The target was a DUF2500 family protein from Lachnospiraceae.

Target sequence: MTICYIYVSFIISKIKKKEGKIMKLTMNANYLNRESKPGIKDPNKINYTVLFMQGTDTVTLYTTEQVFNNLEIVPPMTECKVSLDYNSQYRSLRLMDVQPIKK

Starting nanobody, numbered sequentially along the chain: QVQLVESGGGLVQAGGSLRLSCAASGSIDSIYFMGWYRQAPGKQRDFLAVISYDGNTEYADSVKGRFTISRDNAKNTAYLQMNSLKVEDTAVYYCAALAYSGSWIAYWGQGTQVTVSS

This is the structural model for those sequences.
């Protein structure tokens, strides 16, 4: 049992080696549009992006396939609570969740 | 786990009407959107109508005035009333819902066939 725990701990620590520090952020914004495109460096990897609006400002965010698919049924201009991960190592934002706002 | 089950499809003469139902079941805390889509052979899936929890609706231009979406929040069920059906309305009709059960996830039904004969 001791050797199993040490081996599993070693594998887990290798998996976590490149995670970086993640800050969780939220904003309210109106959903506008979504796109999927093959990656430039790896065409087999699909990049998913979503466009949001706050007032007259817009932002395009990379996201996951699950969030992208969830947005298929969401009409444009739906007000959403938008959950973001900020990765401080890469200085990047990623859209992690979209919740339509009940009025 | 949320499941959507469509019913009410079938064969109908051009000019006729059908009413589709979509019942959501399972571990559901809430359903924000329920919607209807269709897919004819060899074509992409088309949006038809969507209804929010508070009754606001949107329709595709191609069905506006002929199709009416409604929902019964107590039964977690959406309906699509289809009037003045045309041969071009022949397709598999899919229900979809954006539902909360630990997270917001879009769920899709298996589809129901609607065939409009001349």
């Amino acid at each position: 049992m001791t050797i199993c725990y040490i081996y599993v701990s070693f594998i887990i620590s290798k998996i976590k080696k490149k995670e970086g520090k993640i800050m969780k952020l939220t904003m309210n914004a109106n959903y506008l549009n979504r796109e999927s495109k093959p990656g430039i460096k790896d065409p087999n990897k699909i990049n998913y992006t979503v466009l949001f609006m706050q007032g007259t400002d817009t932002v395009t965010l990379y996201t996951t396939e699950q969030v992208f698919n969830n947005l298929e049924i969401v009409p444009p201009m739906t007000e959403c609570k938008v959950s973001l991960d900020y990765n401080s190592q890469y200085r990047s934002l990623r859209l992690m969740d979209v919740q339509p706002i009940k009025k | 786990q949320v499941q959507l089950v469509e019913s009410g499809g079938g064969l109908v003469q051009a000019g006729g009407s059908l009413r589709l139902s979509c019942a959501a079941s399972g571990s559901i805390d809430s359903i924000y959107f329920m919607g209807w889509y269709r897919q004819a052979p060899g074509k992409q899936r088309d949006f038809l109508a969507v209804i929010s929890y508070d009754g606001n609706t949107e329709y595709a231009d191609s069905v506006k005035g002929r199709f009416t979406i409604s929902r019964d929040n107590a039964k977690n069920t959406a309906y699509l009333q289809m009037n003045s059906l045309k041969v071009e309305d022949t397709a598999v009709y899919y229900c979809a819902a954006l539902a909360y059960s630990g997270s917001w996830i879009a769920y899709w039904g298996q589809g129901t066939q609607v065939t409009v004969s001349s």

All structures and effects described here came from computational prediction, and none was measured.

The first step was Y32V/G35L, and its predicted effect on binding was strongly unfavorable. The binder's Tyr32, in CDR1, had lain against the target's Pro100, Ile101 and Lys102 and hydrogen-bonded to the Ile101 backbone, while Gly35 had only grazed the target's Ile73. The variant could not be placed reliably on the target. Valine lacks tyrosine's reach and leucine needs room that glycine does not, so either mutation could have been responsible.

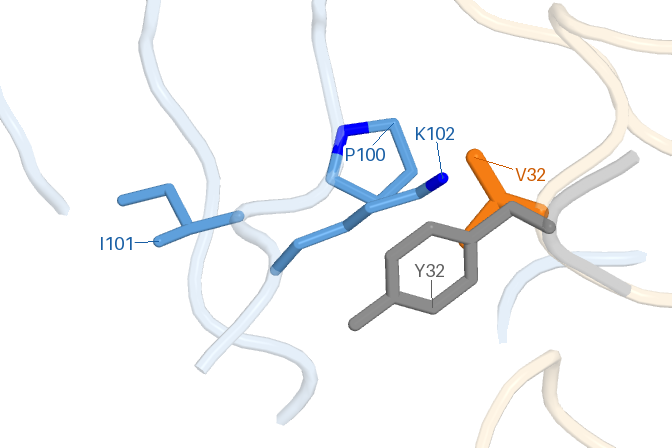
Y32V beside the target's Pro100, Ile101 and Lys102, with the old side chain gray, the new one orange and target residues blue. Each close-up shows one of several predicted models, with close polar atoms joined by dashes; some don't hold up in repeat predictions, and the text doesn't count them.

Carrying F33E, the binder was predicted to be greatly impaired relative to the running best, still the starting design. Phe33, in CDR1, had covered a largely nonpolar target patch formed by Ile73, Val74, Pro75, Thr78 and Pro100. With glutamate, no dependable complex emerged, probably because a charged carboxylate is costly to bury on such a surface.

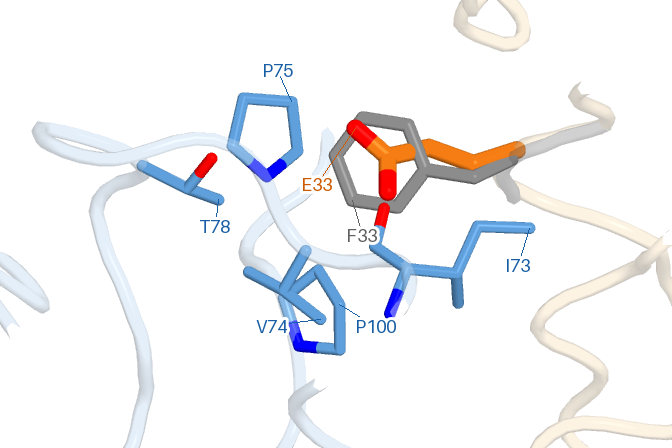
F33E with the target's Ile73, Val74, Pro75, Thr78 and Pro100.

Against the target, the V50I/A97L/I105A variant was predicted to perform worse than the running best. In CDR2, Ile50 sat more closely than valine against the target's Ile73 and Pro75. In CDR3, position 97 remained marginal to Ile73, and Ala105 gave up a faint contact with the target's Gln66. The binder's Phe33 also lost its packing on Pro100, which may have outweighed the closer fit at position 50.

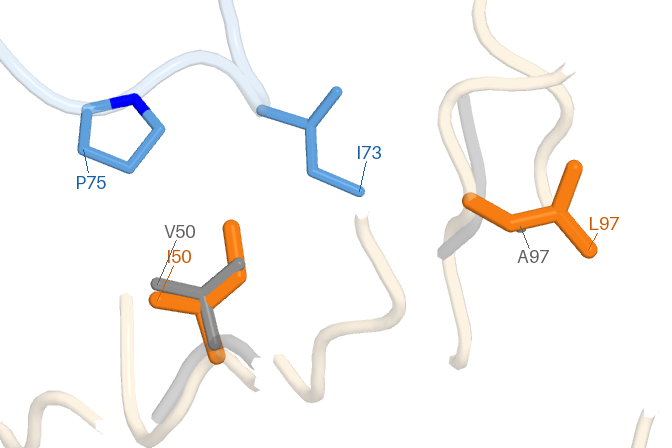
V50I and A97L near the target's Ile73 and Pro75.

When F33M/W104H was introduced into the running best, predicted binding declined sharply. Besides the ring of Phe33, this step removed the CDR3 residue Trp104, which had rested on the target's Gln99 and made a backbone hydrogen bond to its Asn70. The variant's placement was uncertain. Flexible methionine and smaller histidine both offer less flat, nonpolar surface, but their effects could not be separated.

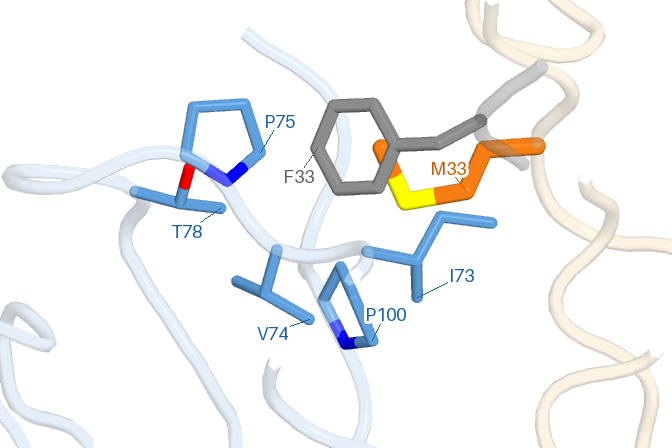
F33M with the target's Ile73, Val74, Pro75, Thr78 and Pro100.

For Y53R, the computed result was a large loss relative to the running best. Tyr53, in CDR2, had packed against the target's Lys102 and hydrogen-bonded to the backbone of Lys103. Arginine yielded no trustworthy binding mode. An aromatic ring can lie along a lysine's hydrocarbon stem, and replacing it with a positive charge plausibly traded that packing for repulsion.

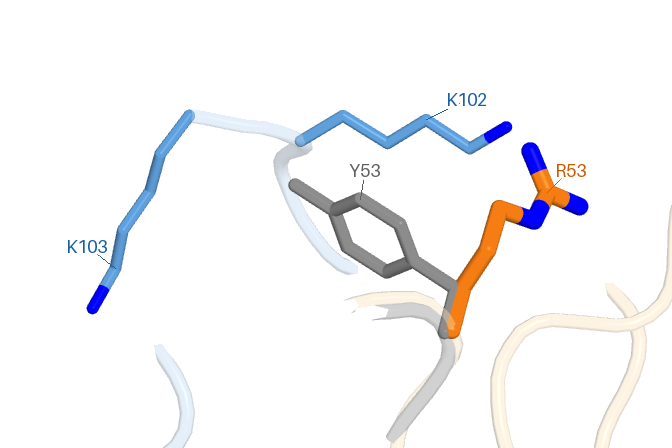
Y53R beside the target's Lys102 and Lys103.

Next came Y32E/F33Y/A106L, with a strongly unfavorable predicted effect. It removed the binder's ring from the target's Pro100–Lys102 stretch, added a hydroxyl at the nonpolar patch, and enlarged the CDR3 residue Ala106, which had contacted the target's Asn70. No reliable complex was found, so the contacts could not show which mutation was at fault.

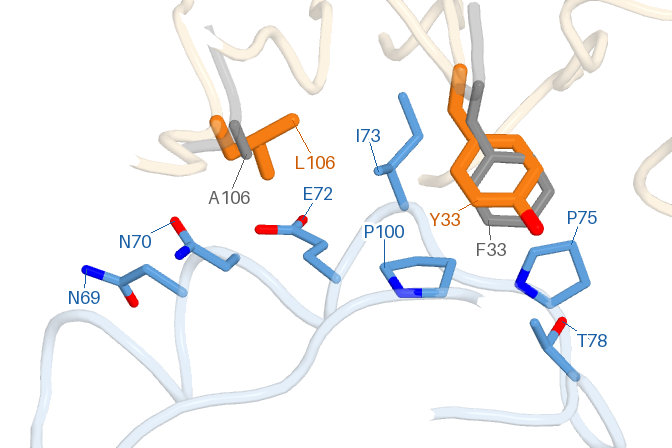
F33Y and A106L with the target's Asn69, Asn70, Glu72, Ile73, Pro75, Thr78 and Pro100.

With Y32G/I105T, the binder was expected to be severely impaired in relation to the running best, and its position on the target was unresolved. The binder's Ile105 had only brushed the target's Gln66 and Asn70, whereas Tyr32 had supplied both packing and a hydrogen bond. Deleting the tyrosine side chain was therefore the likelier cause.

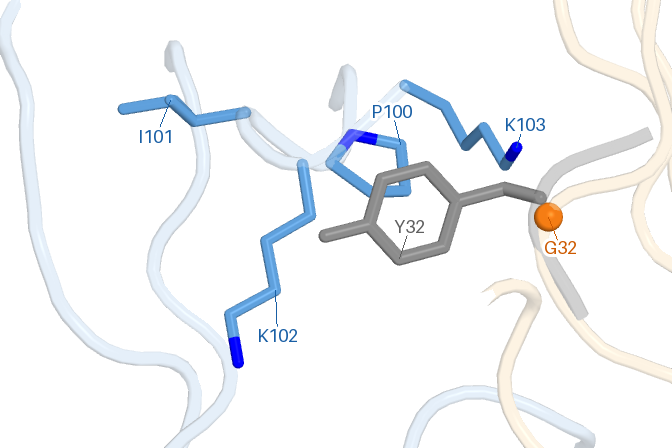
Y32G beside the target's Pro100, Ile101, Lys102 and Lys103.

The A106L variant was predicted to perform better than the running best, and replaced it. Leu106 kept alanine's backbone hydrogen bond to the target's Asn70 and extended to Asn69 and Ile73, apparently supplying nonpolar surface where a methyl group had fallen short. The binder's Tyr37, Val50 and Leu98 gained packing on the target's Glu72, Ile73 and Asn70, respectively, although Phe33 left Thr78. This pointed to the CDR1 mutations as the trouble in Y32E/F33Y/A106L.

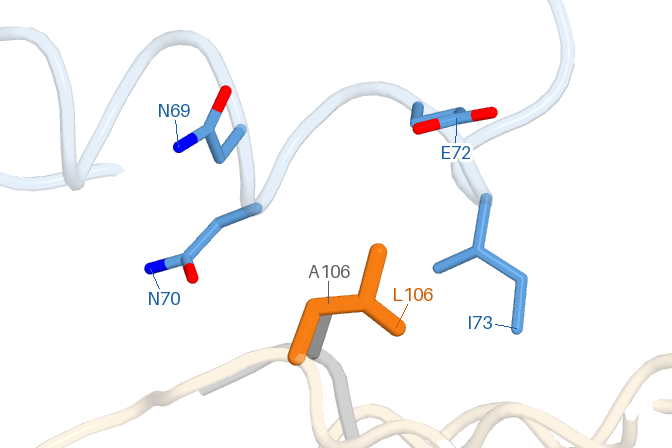
A106L with the target's Asn69, Asn70, Glu72 and Ile73.

When I105T was introduced, predicted binding held steady, and the running best was retained. The binder's Ile105 had by then been resting on the target's Gln66, and threonine made only glancing contact with Gln66 and Asn70. That packing seemed to be worth little, which strengthened the case against Y32G in the earlier pairing.

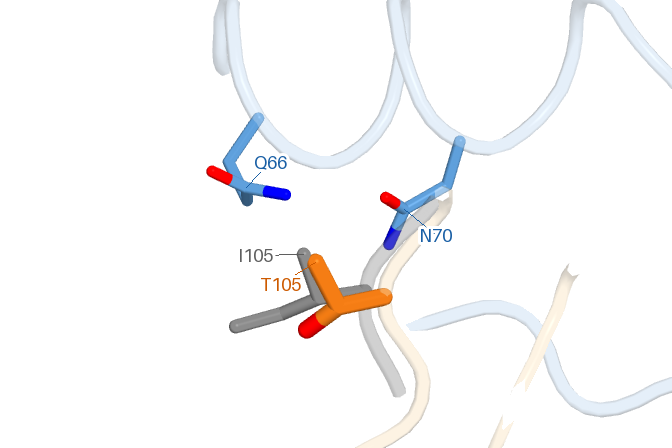
I105T near the target's Gln66 and Asn70.

For M34F/E58T, the prediction was a gain over the running best, and both mutations were carried forward. The CDR1 residue at position 34 scarcely met the target's Ile73 before or after. In CDR2, Glu58 had packed on the target's Pro75, which Thr58 only skimmed. Removing a charge beside a nonpolar patch may have helped, but the contacts did not explain the gain.

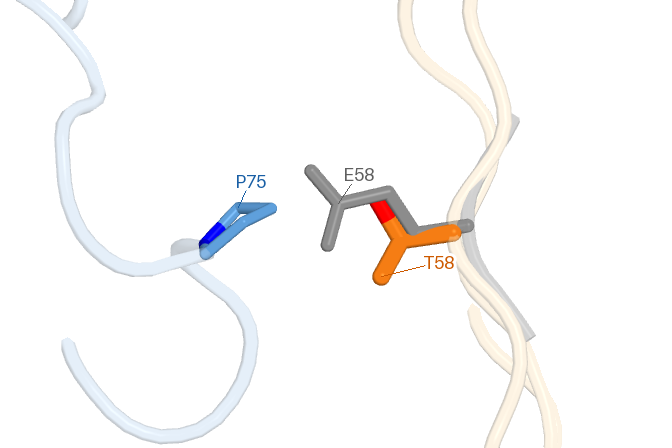
E58T near the target's Pro75.

The following step, Y32H/L98G/I105G, was computed to be highly unfavorable for binding. The nanobody adopted a different pose, in which His32 packed on and hydrogen-bonded to the target's Gly55, far along the chain from tyrosine's former partners. The binder's Leu98 had contacted Asn70, Ile73 and Pro100, but neither new glycine kept a lasting hold on the target. Losing Tyr32 while loosening CDR3 may have undone the original arrangement.

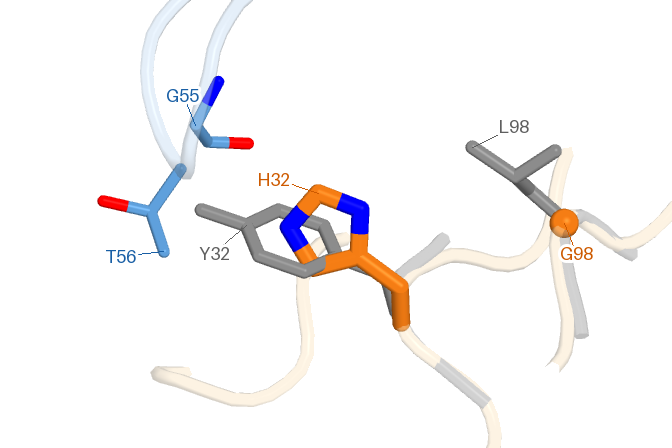
Y32H and L98G, with the target's Gly55 and Thr56.

Carrying Y53N/A96L, the binder was predicted to be much weaker than the running best, and its pose shifted. Asn53 found no consistent partner in place of the target's Lys102 and Lys103. In CDR3, Leu96 exchanged alanine's faint contact with the target's Ile73 for an equally faint one with Met77. Together with Y53R, this suggested that hydrogen-bonding ability could not replace the ring, although the bulkier Leu96 may have contributed.

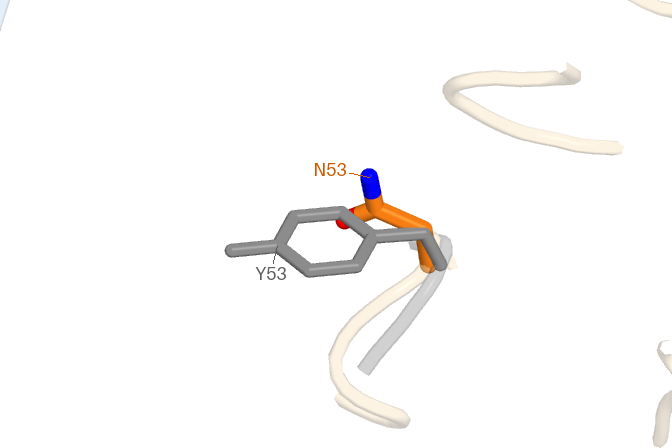
Y53N, with no target residue close enough to be drawn.

The Y32F/L98V/W104N variant was modelled as performing far worse than the running best, with no convincing placement on the target. Phenylalanine kept the ring at binder position 32 but lacked the hydroxyl, valine shortened and branched position 98, and asparagine removed the broad indole that had lain on the target's Gln99. None of these changes was isolated.

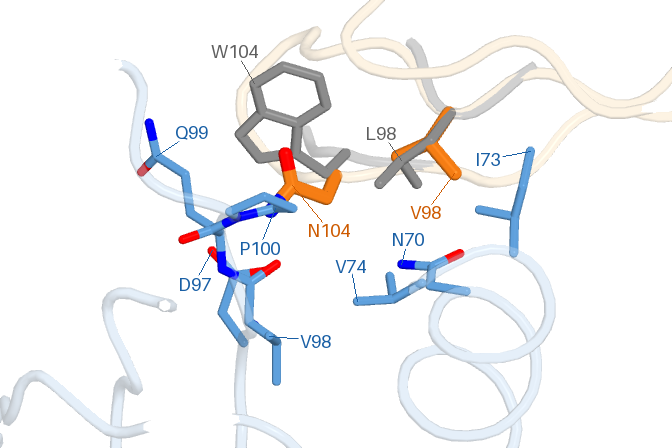
W104N and L98V with the target's Asn70, Ile73, Val74 and Asp97 through Pro100.

When I105T/L106A was introduced, predicted binding declined. Ala106 retained the backbone hydrogen bond to the target's Asn70 but no longer reached Ile73. The binder's Val50 also lost Ile73, Leu98 lost Asn70 and Phe33 lost Pro100, with new contacts elsewhere apparently failing to compensate. Since I105T alone had been neutral, the missing leucine was the probable cause, in agreement with the A106L step.

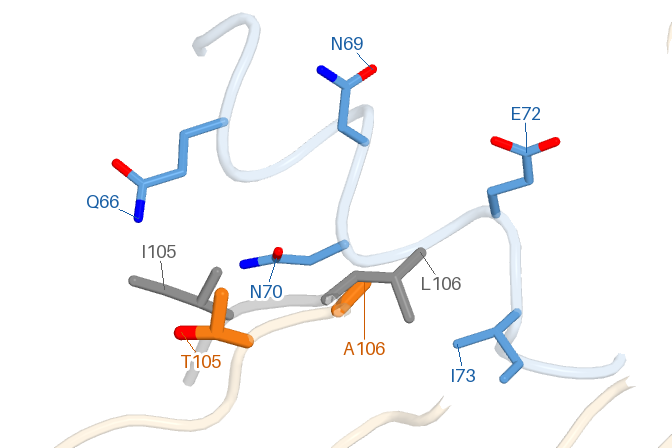
L106A and I105T with the target's Gln66, Asn69, Asn70, Glu72 and Ile73.

For F34M/L98G/I105T, the predicted result was a gain, and the variant became the running best. The restored Met34 and the new Thr105 stayed peripheral, while Gly98 surrendered leucine's packing and only grazed the target's Ile73. The binder's Tyr32 left Ile101 and hydrogen-bonded to the target's Gln99, its Tyr100 packed on that same glutamine, and Trp104 gained a hydrogen bond to the Asn70 backbone; Val50 lost Ile73. Glycine may have let CDR3 settle differently, though it was never tested alone. Its presence here suggested that the other mutations in Y32H/L98G/I105G had driven that loss.

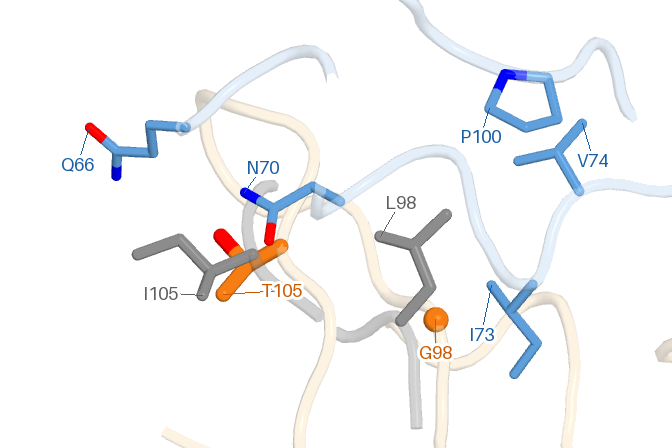
L98G and I105T with the target's Gln66, Asn70, Ile73, Val74 and Pro100.

The step F33Y/G98V/Y100R had a strongly unfavorable predicted effect and left the running best in place. It added a hydroxyl at the nonpolar patch, put a branched side chain at binder position 98, and replaced Tyr100, which had lain on the target's Val98 and Gln99, with a charged residue. No reliable complex was obtained, leaving the individual contributions unknown.

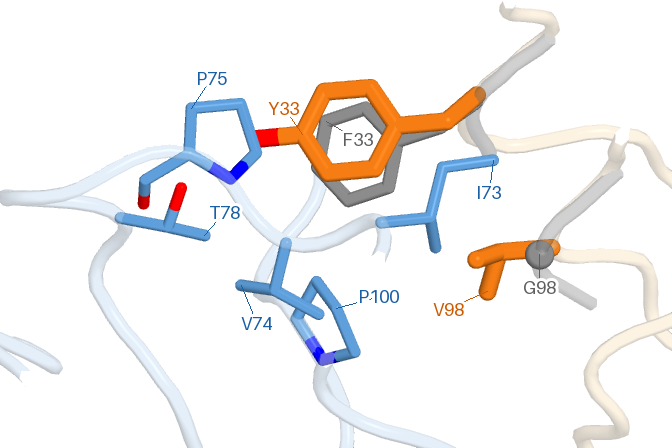
F33Y and G98V with the target's Ile73, Val74, Pro75, Thr78 and Pro100.

The best design overall carried E58T/L98G/I105T/A106L relative to the start. It was predicted to bind far better, through a confidently modelled interface.

Final sequence: QVQLVESGGGLVQAGGSLRLSCAASGSIDSIYFMGWYRQAPGKQRDFLAVISYDGNTTYADSVKGRFTISRDNAKNTAYLQMNSLKVEDTAVYYCAAGAYSGSWTLYWGQGTQVTVSS

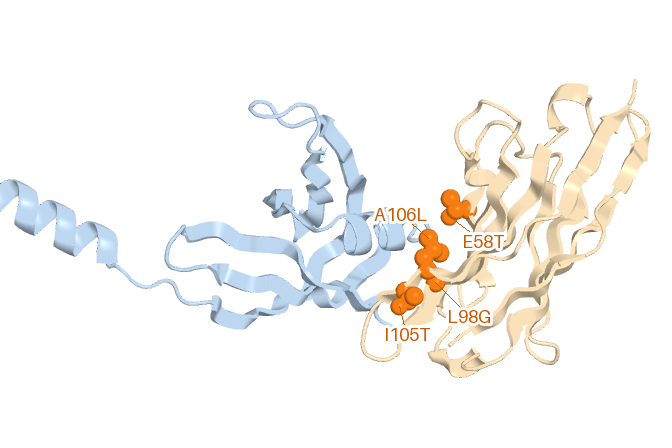
The final complex, with the target pale blue, the binder pale orange and side chains that differ from the start as orange spheres.

The predictions favored aromatic and aliphatic cover over the target's Asn70–Pro75 and Val98–Lys102 stretches. The best-supported choices on the binder were Phe33 on the nonpolar patch, Tyr53 against Lys102 and Leu106 reaching Ile73. Tyr32 and Trp104 also appeared important, since every variant replacing either fared far worse, though always alongside other mutations. The binder's Tyr100 added packing on Val98 and Gln99, and backbone hydrogen bonds tied CDR3 to the target's Asn70 and Asp97. The target's Glu72 was held by the framework residues Tyr37 and Trp108 and by a salt bridge from Arg45, none of which was varied.

Binder position 105 tolerated threonine, while Thr58 and Gly98 were favored only as parts of combinations. The predictions argued against glutamate on the nonpolar patch, arginine beside the target's terminal lysines and shortening Leu106, and more tentatively against any other replacement of the interface aromatics, even a conservative one.